Scientist: The target is a CBS domain-containing protein from Catellatospora: MDMLMVRDIMTGAPIHVDRQAPMVDVARLMREHGIDDVLVTDGDKLLGVVTARDLVLALADDLDPHNTTAEDLAGPEPISVHAEDGVDEAVRLMRAHELHRLPVLEAERVVGMVTWIDVDRPTGRADR

The starting minibinder is: MTERERLFERLKKELLKALKRFAKRNPNKRVVREARDKLEEFFDTPDPDDLDKINQAAIEFIIIILDIEERNRR

This is the structural model for those sequences.
């Protein structure tokens, strides 16, 4: 297997919220899609990620869920990969940072998500 | 104790803090009991090593609290 790129296995149309989305909308999106993190964007530009733990911490710190936005909750500098990176780079980042999903970028634009399940099934799509 | 068990215990502490803050914001004892009962279901989760289940339970608790607060603003 010479090279398999992240774009070859990723899911397009990433699940995300606008930077000004209220905390309640982030939580509902997580439940609706069965996910425990949500990308925060301004248009196509990735600003950060909000996790289920971030929501718990916000409630524990008594943040107002109707006046707290996704941007307020988001951690800095999400770990990501580029669409043209090799799948091995995505695997490396997931292991090194204990992440099960990575946003996929072209320049600063979010174009997809790659998950641990995606990297476990690369043989279905790879040119060998 | 495993790392997953440590994460679960830490999440329990944060959820209890969230419930305490919720109780301060909501003088209606029936509403607070509803949220407490949901949190107790989370603590009775039988497999603390399954992080996906733990996260989903936390999300469900968070949604219950947020829905109750939305109803109380009306």
């Amino acid at each position: 297997m010479d090279m398999l790129m992240v774009r070859d296995i990723m899911t397009g149309a990433p699940i995300h919220v606008d930077r000004q989305a209220p905390m309640v909308d982030v939580a509902r999106l997580m439940r609706e899609h069965g996910i425990d993190d949500v990308l925060v964007t301004d248009g196509d530009k990735l600003l950060g990620v909000v996790t289920a733990r971030d929501l718990v911490l916000a409630l524990a710190d008594d943040l107002d869920p109707h006046n707290t936005t996704a941007e307020d909750l988001a951690g800095p500098e999400p770990i990501s990969v580029h669409a043209e990176d090799g799948v091995d780079e995505a695997v490396r980042l997931m292991r090194a940072h204990e992440l099960h999903r990575l946003p996929v970028l072209e320049a600063e634009r979010v174009v997809g998500m790659v998950t641990w399940i995606d990297v476990d099934r690369p043989t279905g799509r790879a040119d060998r | 104790m495993t790392e997953r068990e440590r994460l679960f215990e830490r999440l329990k502490k944060e959820l209890l803090k969230a419930l305490k803050r919720f109780a301060k914001r909501n003088p209606n004892k029936r509403v607070v009991r509803e949220a407490r009962d949901k949190l107790e279901e989370f603590f009775d989760t039988p497999d603390p090593d399954d992080l996906d289940k733990i996260n989903q339970a936390a999300i469900e608790f968070i949604i219950i609290i947020l829905d109750i607060e939305e109803r109380n603003r009306r």

All structures and binding outcomes here are computed predictions, with no experiment behind them.

What does the first step, Glu14→Leu + Asn55→Arg + Ile59→Tyr in the binder, do?

Colleague: Predicted affinity is far lower. Originally, Glu14 touches target Leu57, Asn55 hydrogen-bonds to target Asp36, and Ile59 nestles among target Met30, Arg31, Asp36 and Ala52. Afterward, the binder cannot be placed reliably. Larger side chains at 55 and 59 may crowd that patch, but no single swap can be blamed. The start remains the working design.

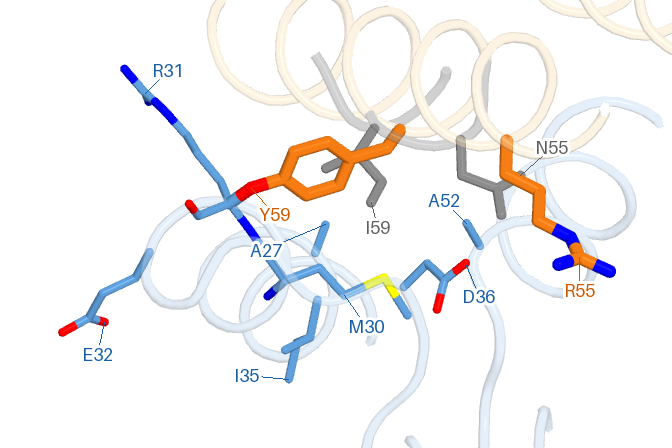
Ile59→Tyr and Asn55→Arg near target Met30, Arg31, Asp36 and Ala52, with old side chains gray, new ones orange and target residues blue. Each close-up shows one of several predicted models, with close polar atoms joined by dashes; only those that persist from model to model count as bonds in the text.

Scientist: What about Gln56→Met, on the binder's third helix?

Colleague: Predicted affinity is about the same. Glutamine only grazes target Gly34, while methionine rests against it. Glycine has no side chain to bury, which may limit the benefit. Gln56 stays.

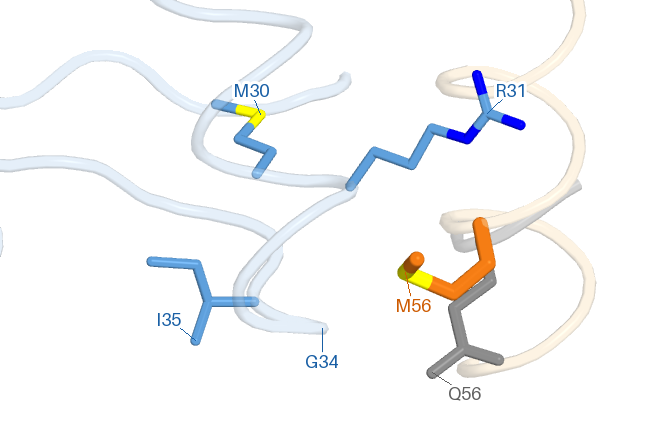
Gln56→Met beside target Gly34 and Ile35.

Scientist: And Arg21→His, on the first helix?

Colleague: That gives higher predicted affinity and joins the working design. Both residues hydrogen-bond to the backbone of target Ala60 and lie against target Ala60 and Asp62, so the contacts don't explain the gain.

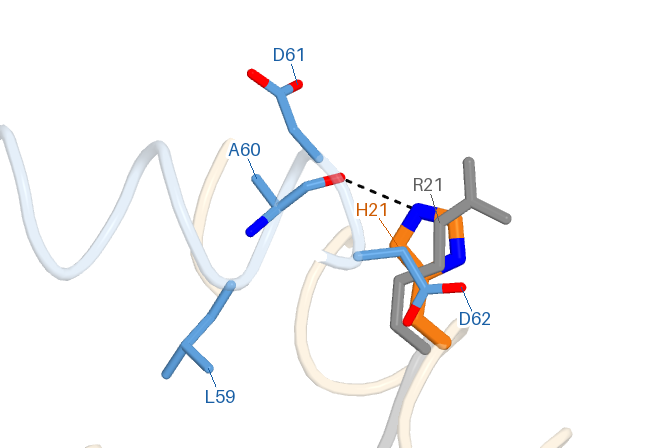
Arg21→His beside target Ala60 and Asp62.

Scientist: How does Arg10→Gln fare on that helix?

Colleague: It leaves predicted affinity essentially unchanged. Arg10 sits near target Arg53, positive beside positive, and glutamine replaces that pairing with a hydrogen bond. Perhaps water already screens the repulsion. The swap isn't kept.

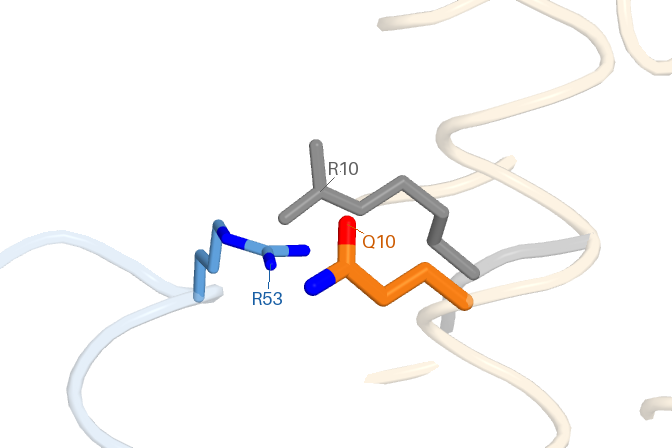
Arg10→Gln with target Arg53.

Scientist: Next door, what does Leu11→Thr do?

Colleague: Predicted affinity holds level. Leucine's nonpolar contact with target Val56 gives way to a hydrogen bond from threonine to target Arg53, possibly an even trade. The working design keeps leucine.

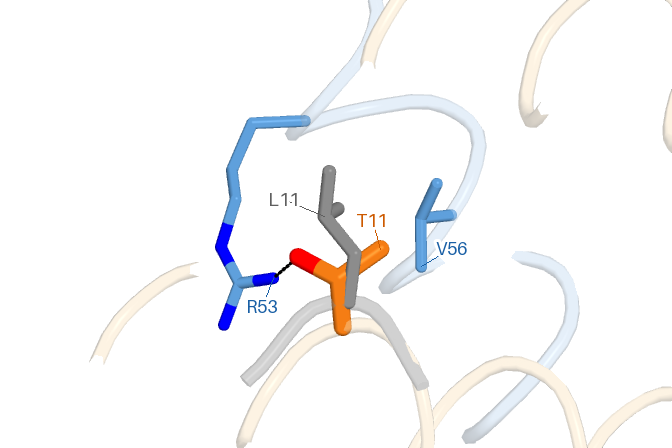
Leu11→Thr near target Arg53 and Val56.

Scientist: What happens with Ile63→Val, on the third helix?

Colleague: Predicted affinity is higher, so valine is carried forward. It touches target Ala27, Arg28 and Arg31, just as isoleucine does. Being one carbon smaller, it may fit more easily against that target helix, though the contacts alone don't show why.

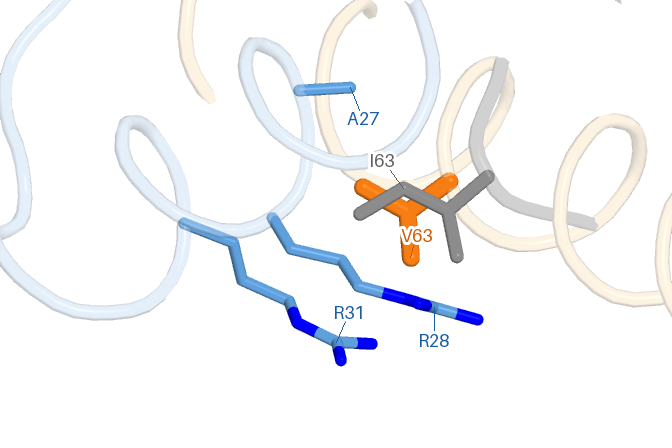
Ile63→Val facing target Ala27, Arg28 and Arg31.

Scientist: And Asp52→His + Gln56→Met + Asp67→Ser, along the same binder helix?

Colleague: Together they bring higher predicted affinity, and all enter the working design. Asp52 sits near target Asp36, another negative charge, whereas His52 hydrogen-bonds to the backbone of target Gly34 and touches target Ile35. Met56 keeps contact with Gly34 but gives up a hydrogen bond that Gln56 by now makes to Ile35's backbone. Ser67 replaces a salt bridge to target Arg28 with a hydrogen bond. Relieving the repulsion plausibly helps, but this step doesn't isolate it.

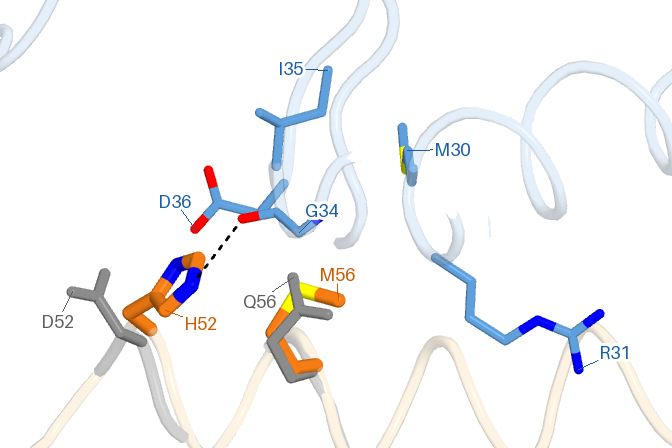
Gln56→Met and Asp52→His near target Gly34, Ile35 and Asp36.

Scientist: What comes of Arg10→Gln + Glu14→Asp + Arg71→Gln?

Colleague: There is no real change in predicted affinity. Gln10 removes the like charge near target Arg53 but forms no lasting contact. The shorter Asp14 still reaches target Ala60 while losing target Leu57. Binder position 71, on the third helix, has no stable partner either way. None is adopted.

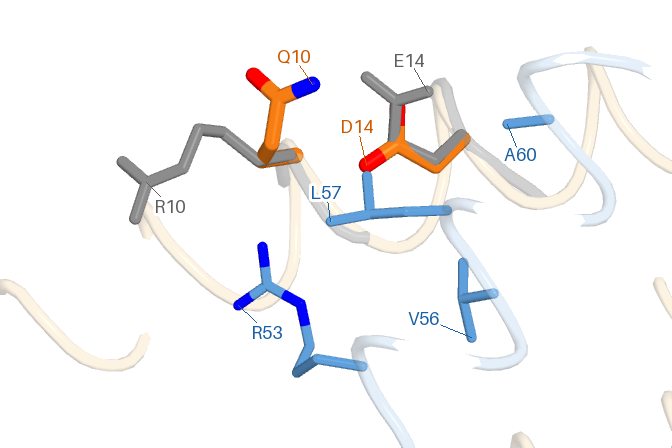
Glu14→Asp and Arg10→Gln with target Arg53, Leu57 and Ala60.

Scientist: And Arg4→Lys + Glu14→Asp + Glu60→Phe?

Colleague: Predicted affinity comes out much lower, and the set is dropped. In the new pose, Lys4 touches target Asp120, where Arg4 has no regular partner, and Asp14 trades target Leu57 and Ala60 for a salt bridge with target Arg53. Phe60 loses glutamate's contact with target Arg31. New contacts evidently need not mean a better interface.

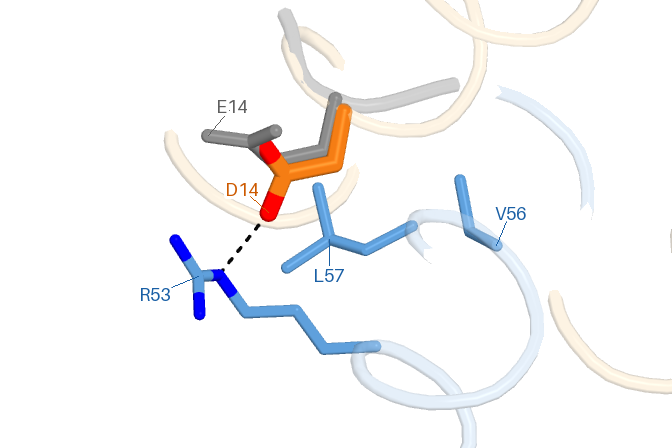
Glu14→Asp near target Arg53, Val56 and Leu57, with the old binder laid onto the new pose.

Scientist: What does Glu60→Phe do alone?

Colleague: It also makes predicted affinity far lower. Glu60, on the third helix, lies against target Arg31; with phenylalanine, no dependable binding pose emerges. A flexible, negative side chain probably suits that arginine better than a bulky ring. This swap could account for the previous step's loss, and glutamate stays.

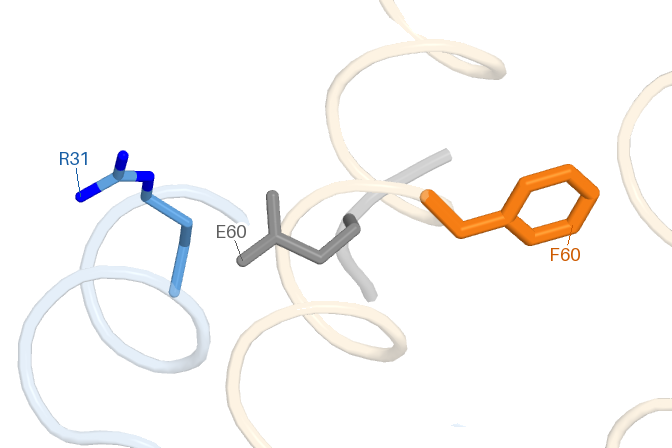
Glu60→Phe beside target Arg31.

Scientist: How about Leu15→Lys, on the first helix?

Colleague: Predicted affinity is much lower. Leucine presses against target Val56, while the lysine variant has no convincing placement. The likely cost is putting a charge into a nonpolar contact, so Leu15 is retained.

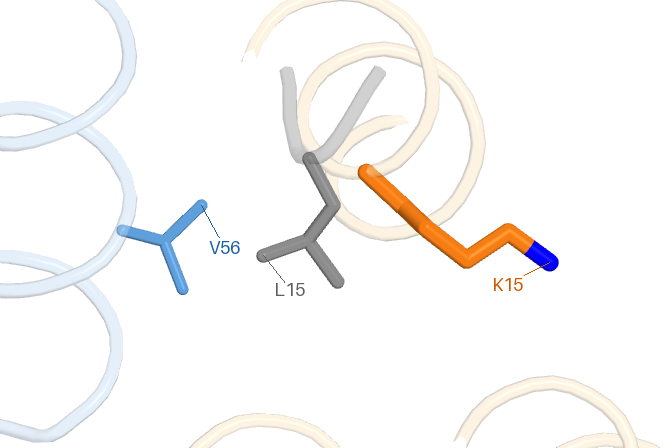
Leu15→Lys beside target Val56.

Scientist: And Ile65→Leu, on the third helix?

Colleague: Predicted affinity hardly moves. Leucine loses isoleucine's contact with target Leu59, and binder Leu66 and Arg73 lose target Met23 and His66, respectively. Meanwhile, binder His52 gains target Asp36, and Met56 gains target Ile35 and Asp36. These shifts may cancel out. Ile65 stays.

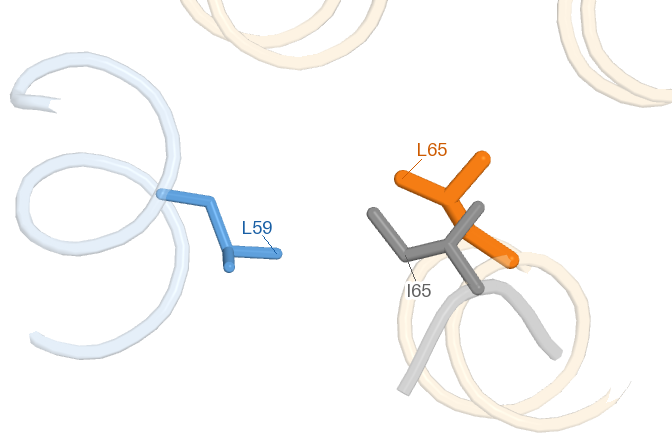
Ile65→Leu near target Leu59.

Scientist: What does Arg30→Ala do on the second helix?

Colleague: Predicted affinity is much the same. Neither residue consistently touches the target, which probably explains the indifference. The swap is left out.

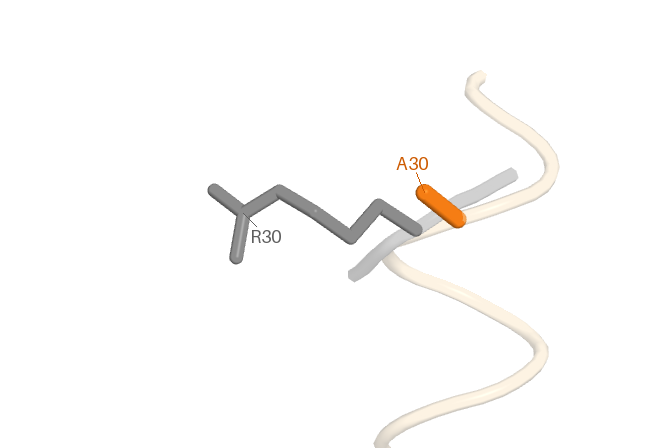
Arg30→Ala, with no target residue close enough to draw.

Scientist: What about Ala58→Pro, on the third?

Colleague: Far lower predicted affinity follows, so alanine remains. Ala58 only brushes target Val56, yet with proline the binder's position becomes uncertain. Proline lacks the backbone hydrogen that helical bonding needs, and it probably distorts the helix carrying much of the interface.

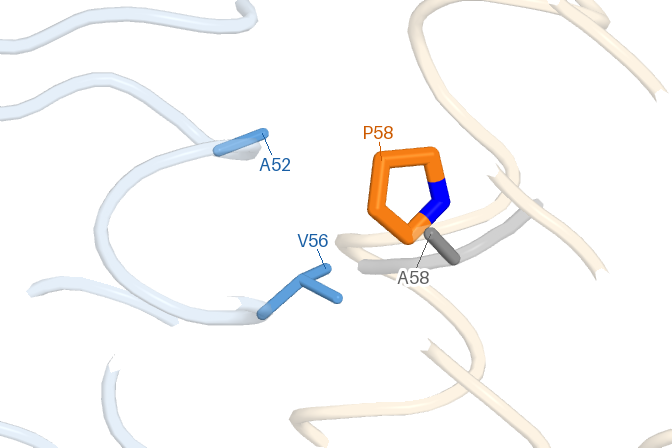
Ala58→Pro near target Ala52 and Val56.

Scientist: And Glu14→Lys, on the first helix?

Colleague: Predicted affinity stays about level. Lysine keeps the contacts with target Leu57 and Ala60 and adds target Val56. These neighbors are nonpolar, so the side chain's carbon stretch may matter more than its charge. The working design keeps glutamate.

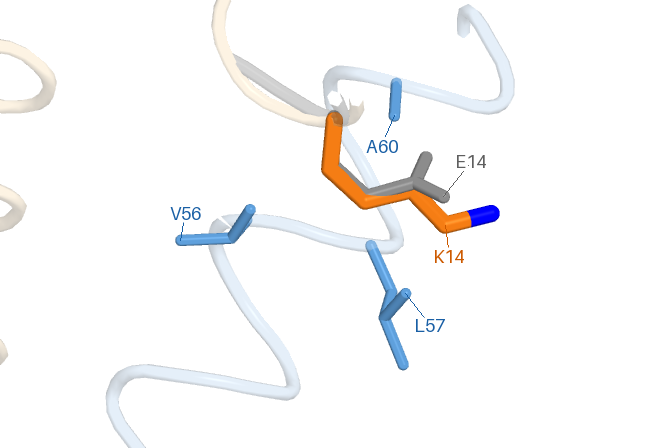
Glu14→Lys with target Val56, Leu57 and Ala60.

Scientist: How does His21→Asn compare?

Colleague: Its predicted affinity is similar, and histidine stays. Asparagine retains the hydrogen bond to target Ala60's backbone and the contact with target Asp62, exchanging packing against Ala60 for a bond to target Leu59's backbone. Binder Glu69 also gains a backbone hydrogen bond with target His66. Either compact polar residue seems to serve.

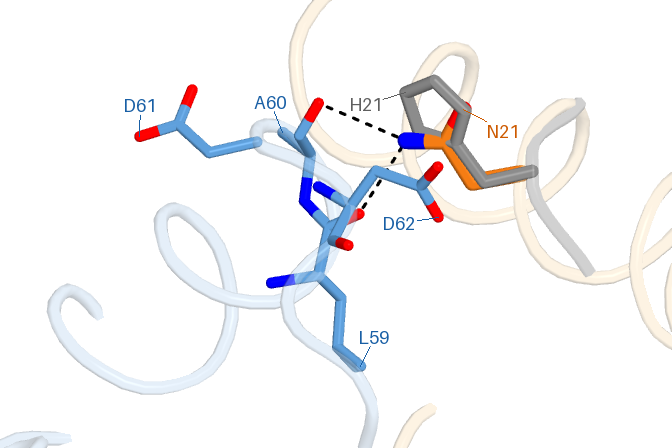
His21→Asn beside target Leu59, Ala60 and Asp62.

Scientist: Which design is best overall?

Colleague: The one carrying Arg21→His + Asp52→His + Gln56→Met + Ile63→Val + Asp67→Ser, whose predicted affinity is far higher than the start's, with a confidently modelled interface.

Its sequence is: MTERERLFERLKKELLKALKHFAKRNPNKRVVREARDKLEEFFDTPDPDDLHKINMAAIEFIVIILSIEERNRR

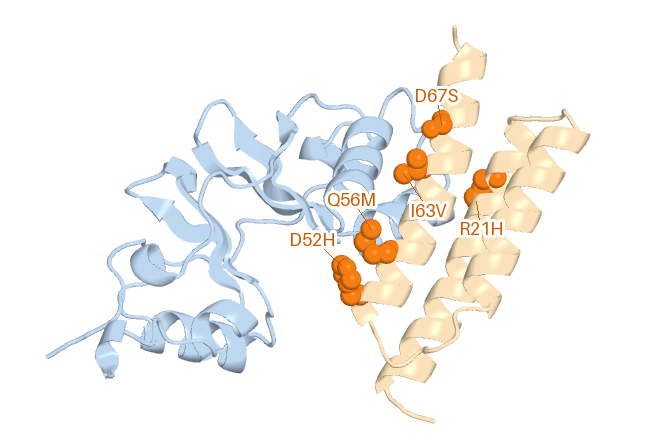
The whole final complex, with the target pale blue, the binder pale orange and side chains that differ from the start as orange spheres.

Scientist: So what does this target want from a binder?

Colleague: The predictions favor a nonpolar center built from the first and third helices. Binder Leu11, Leu15, Ala18 and Ile62 cover the target's Leu55, Val56 and Leu59 patch, with binder Ile59 against target Met30 and Ala52. At binder position 63, valine is favored over isoleucine.

Around that center, they favor histidine or asparagine at binder position 21, bonding to the target backbone, and Glu60 beside target Arg31. Binder His52, Met56 and Ser67 are supported only as a group. Binder Arg25 and Glu70 form modelled salt bridges with target Asp62 and Arg28, though neither is varied.

The predictions argue against lysine at binder position 15, proline at 58, phenylalanine at 60, and the combination of Leu14, Arg55 and Tyr59. Positions 10, 11, 14, 30 and 65 tolerate their individual swaps without benefit, so an added hydrogen bond or contact is not enough to expect higher affinity.